# Mutations in a minibinder against an Arthrobacter DUF7793 protein

The starting design is a 71-residue minibinder that sets its strands and a helix against a largely helical site on a DUF7793 domain-containing protein from Arthrobacter. All structures and effects on binding described here are computed, not measured.

Target sequence: MDPFTANFDRGILRLRWRRGVEITHPYAVAAAAALAEFHGPTALPLLVHMHGITGITPEARIGMSSYRGFSRVALVGQDVVDEVMSGFSHRSPTTTRYFTSETDAVAWLLESSSSHAPA

Starting design: GKLVYLKFYKKDDKFYIDVKRGKRKVKLEYEEADDFIYYYKKMKSKAVKPKGKDISDINDGSVELVIDENN

Co-folded model of the target and the binder:
Amino acid sequence: MDPFTANFDRGILRLRWRRGVEITHPYAVAAAAALAEFHGPTALPLLVHMHGITGITPEARIGMSSYRGFSRVALVGQDVVDEVMSGFSHRSPTTTRYFTSETDAVAWLLESSSSHAPA
Amino acid sequence: GKLVYLKFYKKDDKFYIDVKRGKRKVKLEYEEADDFIYYYKKMKSKAVKPKGKDISDINDGSVELVIDENN
């Protein structure tokens, strides 16, 4: 049984962790590999649903914070506990934000994919 | 609203945040003080205002924050 699902839809890479999962380093590597199957010549924005996870191991936090495959990452959770768990992203070189609204997360990710400078 | 309890402490040269919201509990472990202090400052800005102990006192025990998710 896969610990996550991964797809690409409407310009955004999408990762959804299974409810009750603890995110381990091998699971994080598998998720990155699954998402890499959608890659193109430029890095793509990523939406991550972290609702219902029970934890993230230290090794997984280090691995996820060092990965450079995305243009931006939006983490969607439901409460302050999820927000504290999202703190692993502090060291990430990838711009990462936490949201409790999927709609707000998607809007933020799409800002990065549109022209932001005069073109 | 829901109260979220955060406990910041140091043990065996590592830094920990215990988070409690109702029956949900999570423990986070950090090896670097800078990461730990960064997150303390971020959460402190949301806390219901306790006036006492600050993170500079971490070596004298734990530092606790309470967040009211509804104010």

Binder residues Val4, Val19, Val26, Leu28 and Ile67 cover a hydrophobic patch formed by target Val80, Val81, Val84 and Met85. Beside it, binder Arg21 pairs with target Asp79, and binder Arg24 with both Asp79 and Asp82. The binder's helix presents Asp35, Tyr38, Tyr39, Met43 and Lys46 to the target stretch from Glu83 to Arg91.

Round 1. Carrying Y39I, the binder is predicted to attach far more firmly than the starting design. On the binder's helix, Tyr39 touches target Val84 and Gly87 and hydrogen-bonds to the Glu83 backbone. Isoleucine keeps only the Gly87 contact, but binder Tyr30 now meets target Arg61, and binder Lys42 meets target Glu83. The smaller side chain may let the surrounding surface settle closer. Y39I is carried forward.

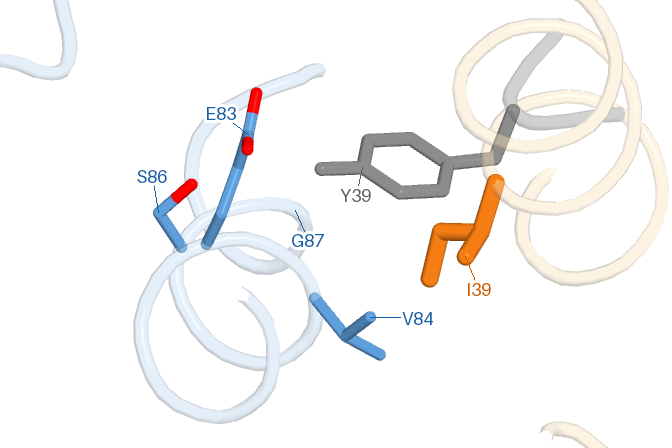
Y39I, with the old side chain in gray, the new one in orange, and target Glu83, Val84, Ser86 and Gly87 in blue. These views use one predicted model apiece and draw its polar contacts as dashes; the text follows the consensus of the predictions, so the two can differ.

Round 2. If L28R is applied to the best design so far, binding is expected to go down. Arginine keeps the leucine's contacts with target Val84 and Met85 and adds hydrogen bonds to the target backbone, but it brings a positive charge close to target Arg61. Binder Glu29 and Tyr30 both lose hold of Arg61, suggesting that repulsion outweighs the new bonds.

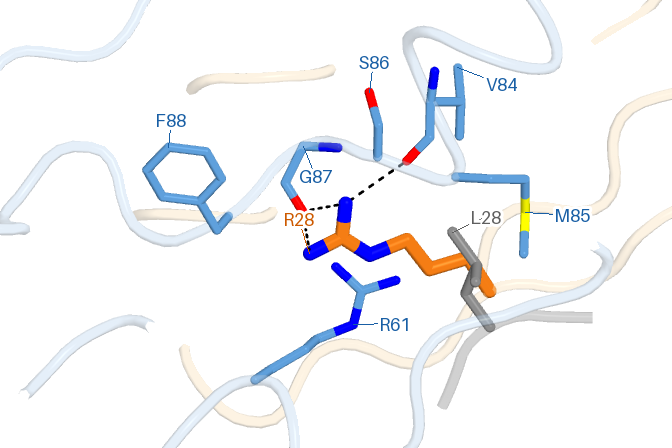
L28R with target Arg61, Val84, Met85 and Gly87.

Round 3. The prediction for R24L is that binding is sharply down. Binder Arg24, on the third strand, forms salt bridges with target Asp79 and Asp82, hydrogen-bonds to the Ile53 backbone and lies against Gly52 and Val81. Leucine retains only the Val81 contact, and the loss of the polar network probably accounts for the drop.

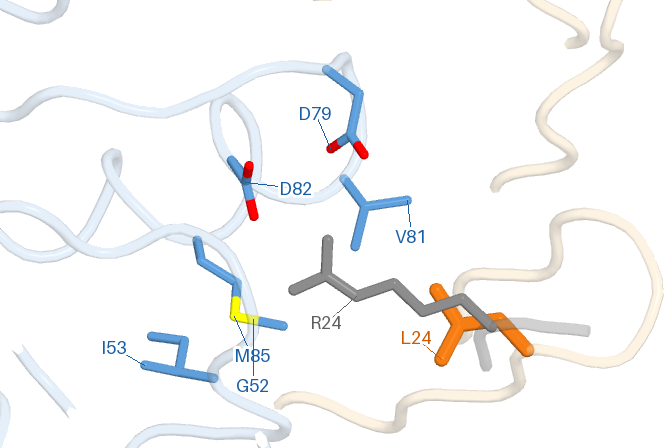
R24L with target Gly52, Ile53, Asp79, Val81 and Asp82.

Round 4. For mutation R24Y, computed binding is greatly weakened relative to the best design so far. Tyrosine, like leucine, touches only target Val81, and binder Val19 and Val26 again lose some packing. A large ring with a hydroxyl apparently cannot replace a positive charge beside two aspartates. Arg24 stays.

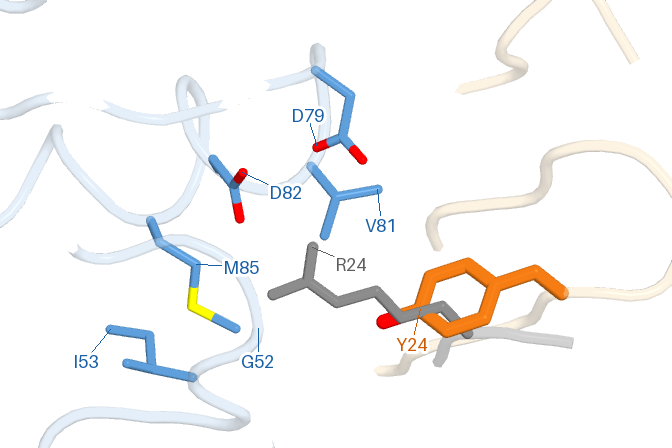
R24Y with target Ile53, Asp79, Val81 and Asp82.

Round 5. With E32M, the binder is expected to attach about as firmly as before. Binder Glu32 sits in a loop and only grazes target Arg91, while methionine finds no lasting partner. Little is lost or gained at the interface, and the mutation is not kept.

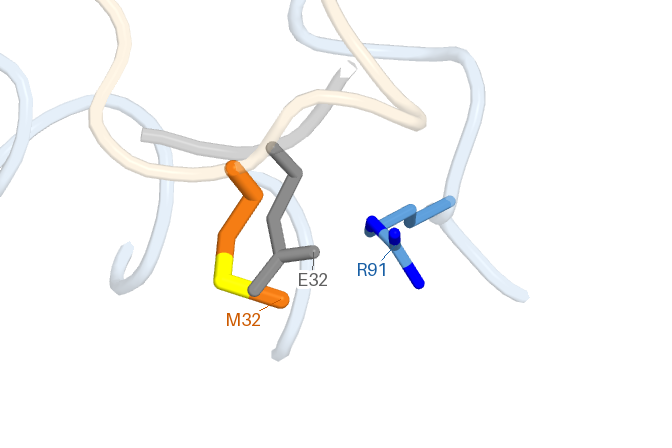
E32M with target Arg91.

Round 6. If V26N is applied, predicted binding goes down. Binder Val26, on the third strand, rests against target Val81 and Met85. Asparagine gives up both for a hydrogen bond to the backbone of target Thr54, and binder Asp34 loses its salt bridge to target Arg91. The polar bond seems a poor exchange for covering hydrophobic surface.

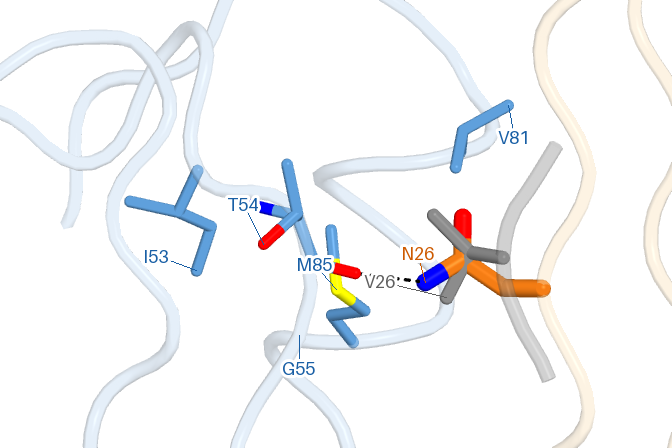
V26N with target Thr54, Val81 and Met85.

Round 7. The forecast for R21P is a steep fall in binding. Proline still touches target Val81 but loses the arginine's packing and salt bridge with target Asp79. It also lacks a backbone amide hydrogen and generally fits strands poorly, so strain in the binder's second strand may add to the cost.

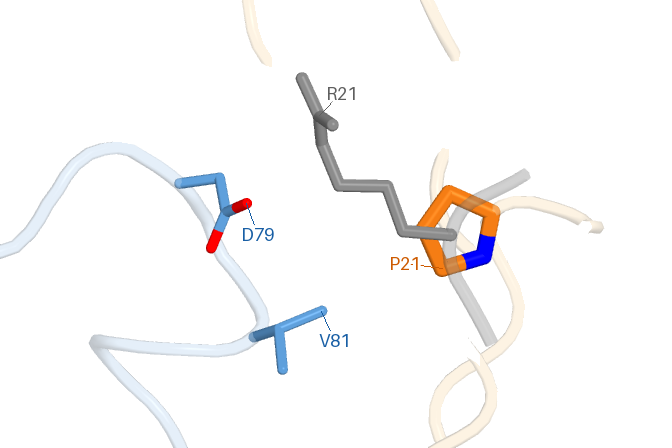
R21P with target Asp79 and Val81.

Round 8. Mutation E69M weakens modelled binding relative to the best design so far. Binder Glu69, in a loop, lies near the like charge of target Asp79 but hydrogen-bonds to the backbone of target Val80. Methionine touches both residues without making that bond, and binder Arg21 slips off target Val81. The hydrogen bond appears to be worth more than relief from the repulsion.

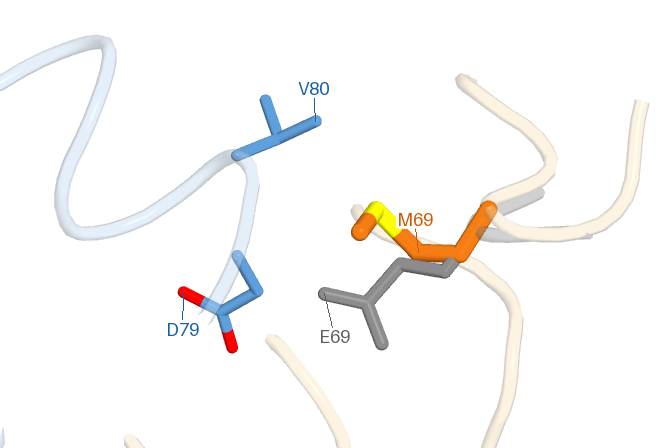
E69M with target Asp79 and Val80.

Round 9. Carrying E29R, the binder is predicted to hold with about equal firmness. This third-strand position bonds to target Arg61 through the binder's own backbone, and arginine preserves the bond. That probably explains why even a charge reversal is tolerated. Glu29 stays.

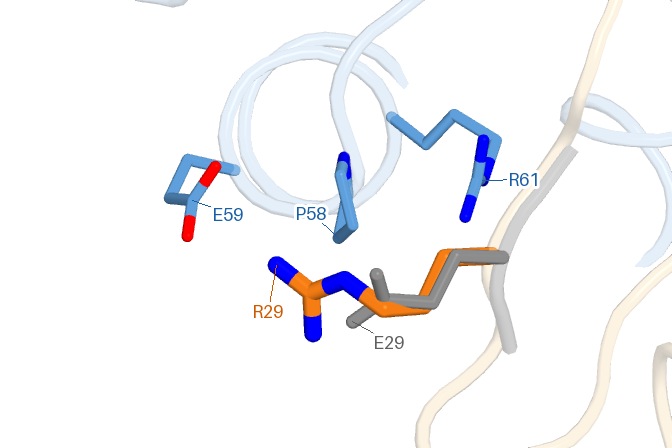
E29R with target Pro58, Glu59 and Arg61.

Round 10. If I67V is applied, binding is expected to stay flat. From the binder's fourth strand, both isoleucine and valine reach target Val80, so the extra carbon of isoleucine seems dispensable. The best design so far keeps Ile67.

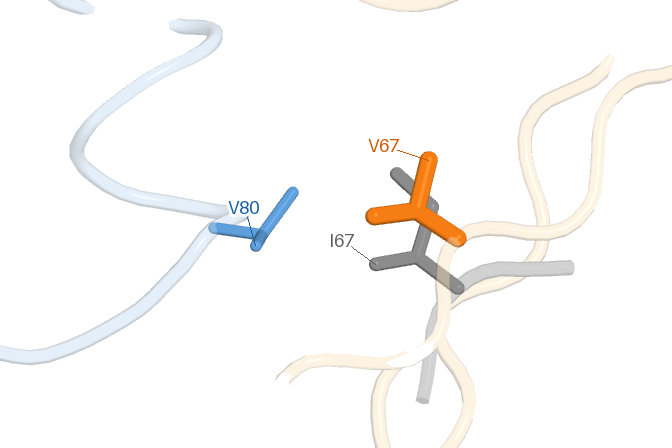
I67V with target Val80.

Round 11. The prediction for V19A is that binding is essentially level. Binder Val19, on the second strand, touches target Val81 and Val84, whereas alanine reaches only Val81. Other binder residues also cover Val84, which may make the lost contact cheap. The mutation is not adopted.

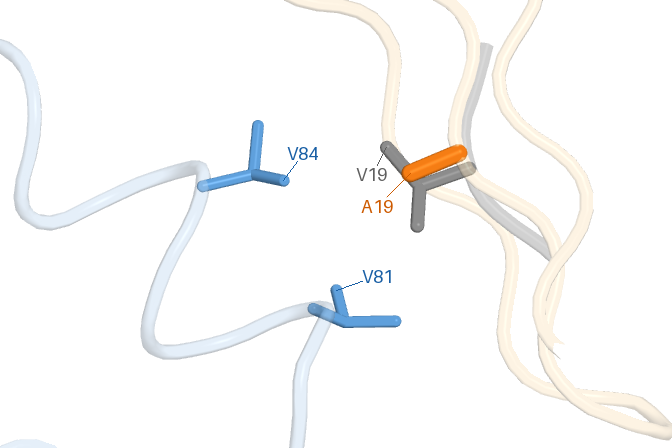
V19A with target Val81 and Val84.

Round 12. For mutation D35L, computed binding is improved relative to the best design so far. On the binder's helix, Asp35 forms a salt bridge with target Arg91, while leucine lies against target Phe88 instead. Binder Glu32 gains a salt bridge with target Arg61 and contact with Arg91, although binder Val26 loses target Met85. The hydrophobic contact and the new charge pair plausibly outweigh the losses. D35L is carried forward with Y39I.

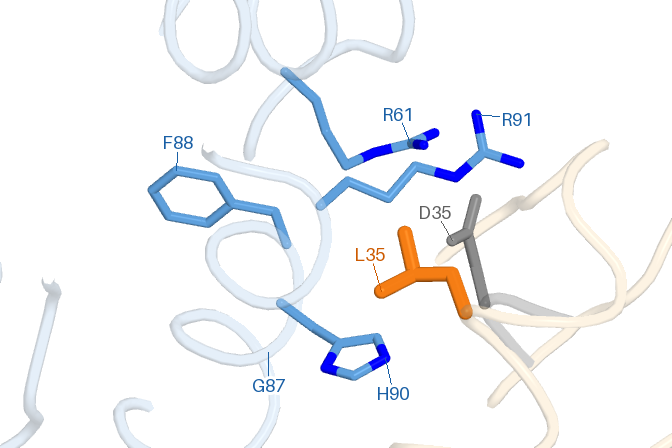
D35L with target Arg61, Phe88, His90 and Arg91.

Round 13. With V4L added to this double mutant, the binder is predicted to attach far less firmly. Leucine on the first strand still touches target Val80, but binder Ile67 loses its contact there, binder Glu69 loses its hydrogen bond, and binder Val19 leaves target Val84. Despite gains elsewhere, the longer side chain seems to push its neighbours off the target.

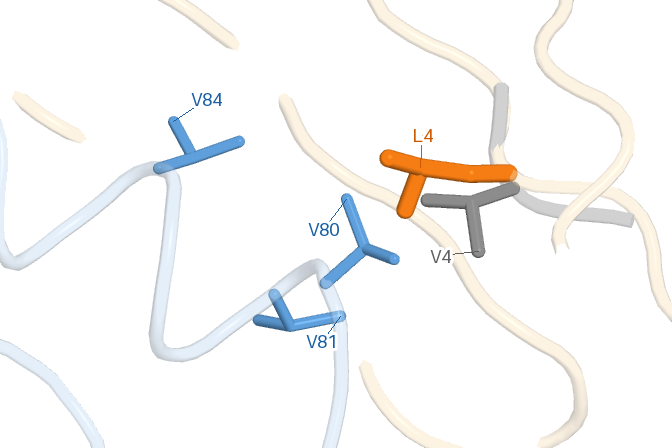
V4L with target Val80, Val81 and Val84.

Round 14. If E29Q is applied, modelled binding stays flat. The bond from the binder's backbone to target Arg61 persists with glutamine, as it does with glutamate and arginine. Side-chain charge appears to matter little here, and Glu29 is retained.

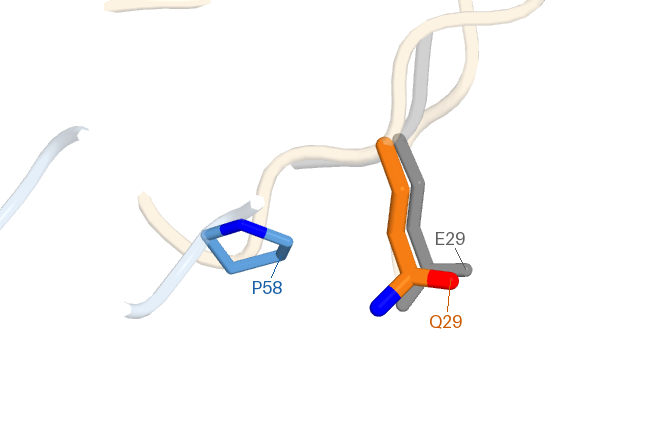
E29Q with target Pro58.

Round 15. The forecast for Y30Q is that binding is down. Binder Tyr30, on the third strand, leans on target Arg61, whereas glutamine has no stable contact with the target. Among other shifts, binder Glu32 moves its salt bridge from target Arg61 to Arg91, and binder Leu6 loses target Val84. The combined loosening around Arg61 may be responsible.

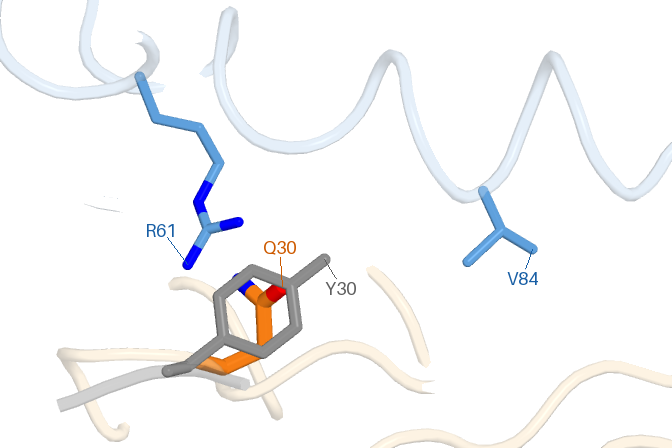
Y30Q with target Arg61 and Val84.

Round 16. Mutation Y30R leaves predicted binding about unchanged relative to the best design so far. Arginine also gives up the contact with target Arg61, so that loss alone cannot explain the glutamine result. Here binder Glu32 keeps its salt bridge to Arg61, which may be the difference, though the contacts do not settle it. Tyr30 stays.

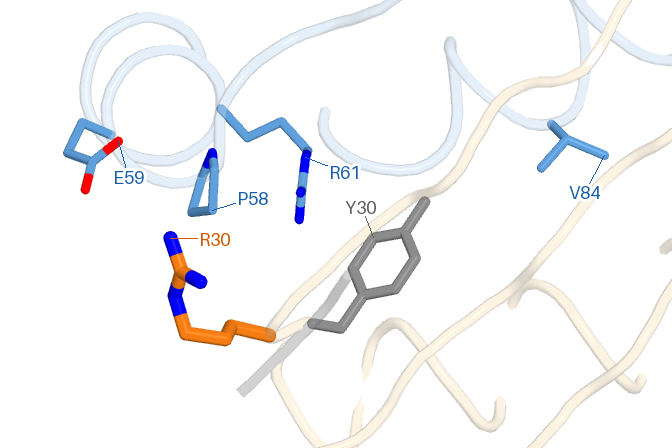
Y30R with target Pro58, Glu59, Arg61 and Val84.

Round 17. Carrying V19Y, the binder is expected to attach much less firmly. Tyrosine keeps target Val81 and exchanges Val84 for Val80. Nearby, binder Arg21 loses its contacts with target Asp79 and Val81, including the salt bridge. The ring probably crowds this arginine out of position.

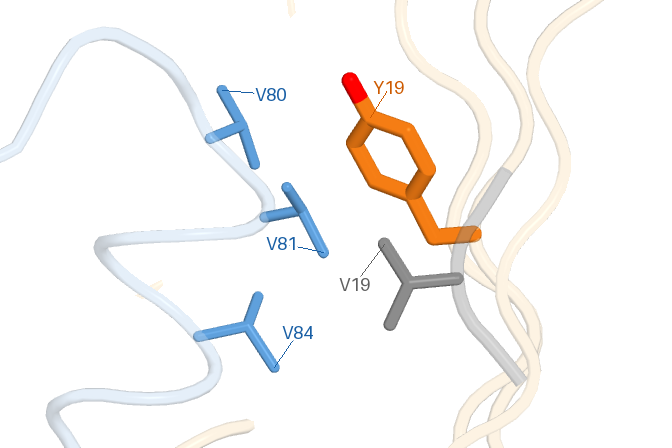
V19Y with target Val80, Val81 and Val84.

Round 18. If V19W is applied, computed binding goes down steeply. Tryptophan touches only target Val81. Binder Arg21 loses its packing against target Asp79, and binder Arg24 loses its bonds to target Asp79 and Ile53. Since alanine is tolerated and both aromatic residues are costly, the likely problem is bulk that disturbs the neighbouring arginines.

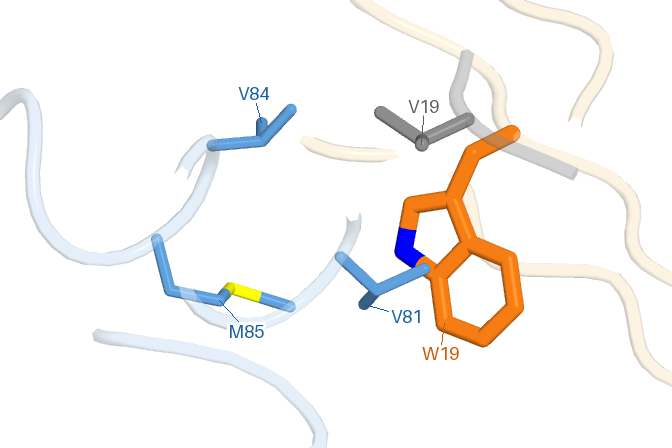
V19W with target Val81, Val84 and Met85.

The best design overall carries Y39I and D35L. It is predicted to bind far better than the starting design, and its interface is modelled with confidence.

Final design: GKLVYLKFYKKDDKFYIDVKRGKRKVKLEYEEADLFIYIYKKMKSKAVKPKGKDISDINDGSVELVIDENN

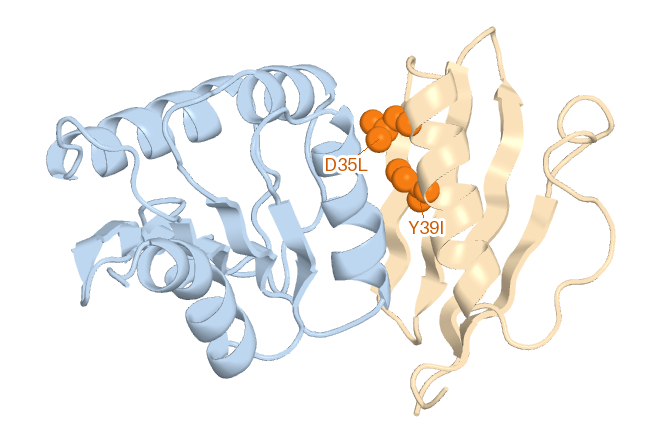
The final complex, with the target in pale blue, the binder in pale orange, and binder Leu35 and Ile39 as orange spheres.

Against this target, the predictions favor a close hydrophobic fit bordered by charge pairs. The acidic site at target Asp79 and Asp82 calls for arginine at binder positions 21 and 24, where every replacement tried is very costly. The patch of target Val80, Val81, Val84 and Met85 suits modest aliphatic side chains on the binder: valine at 4 and 26, valine or alanine at 19, leucine at 28, and isoleucine or valine at 67. On the binder's helix, the predictions prefer isoleucine to tyrosine at 39, facing target Gly87, and leucine to aspartate at 35, facing target Phe88.

At the margins, they favor keeping binder Glu69 with its hydrogen bond to the target backbone, and tyrosine or arginine over glutamine at position 30. Position 29 accepts any of the charges tried. Position 32 tolerates methionine, but that test precedes D35L and the salt bridge that comes with it. The binder changes to avoid are added bulk at 4 or 19, a polar side chain at 26, and a positive charge at 28 beside target Arg61.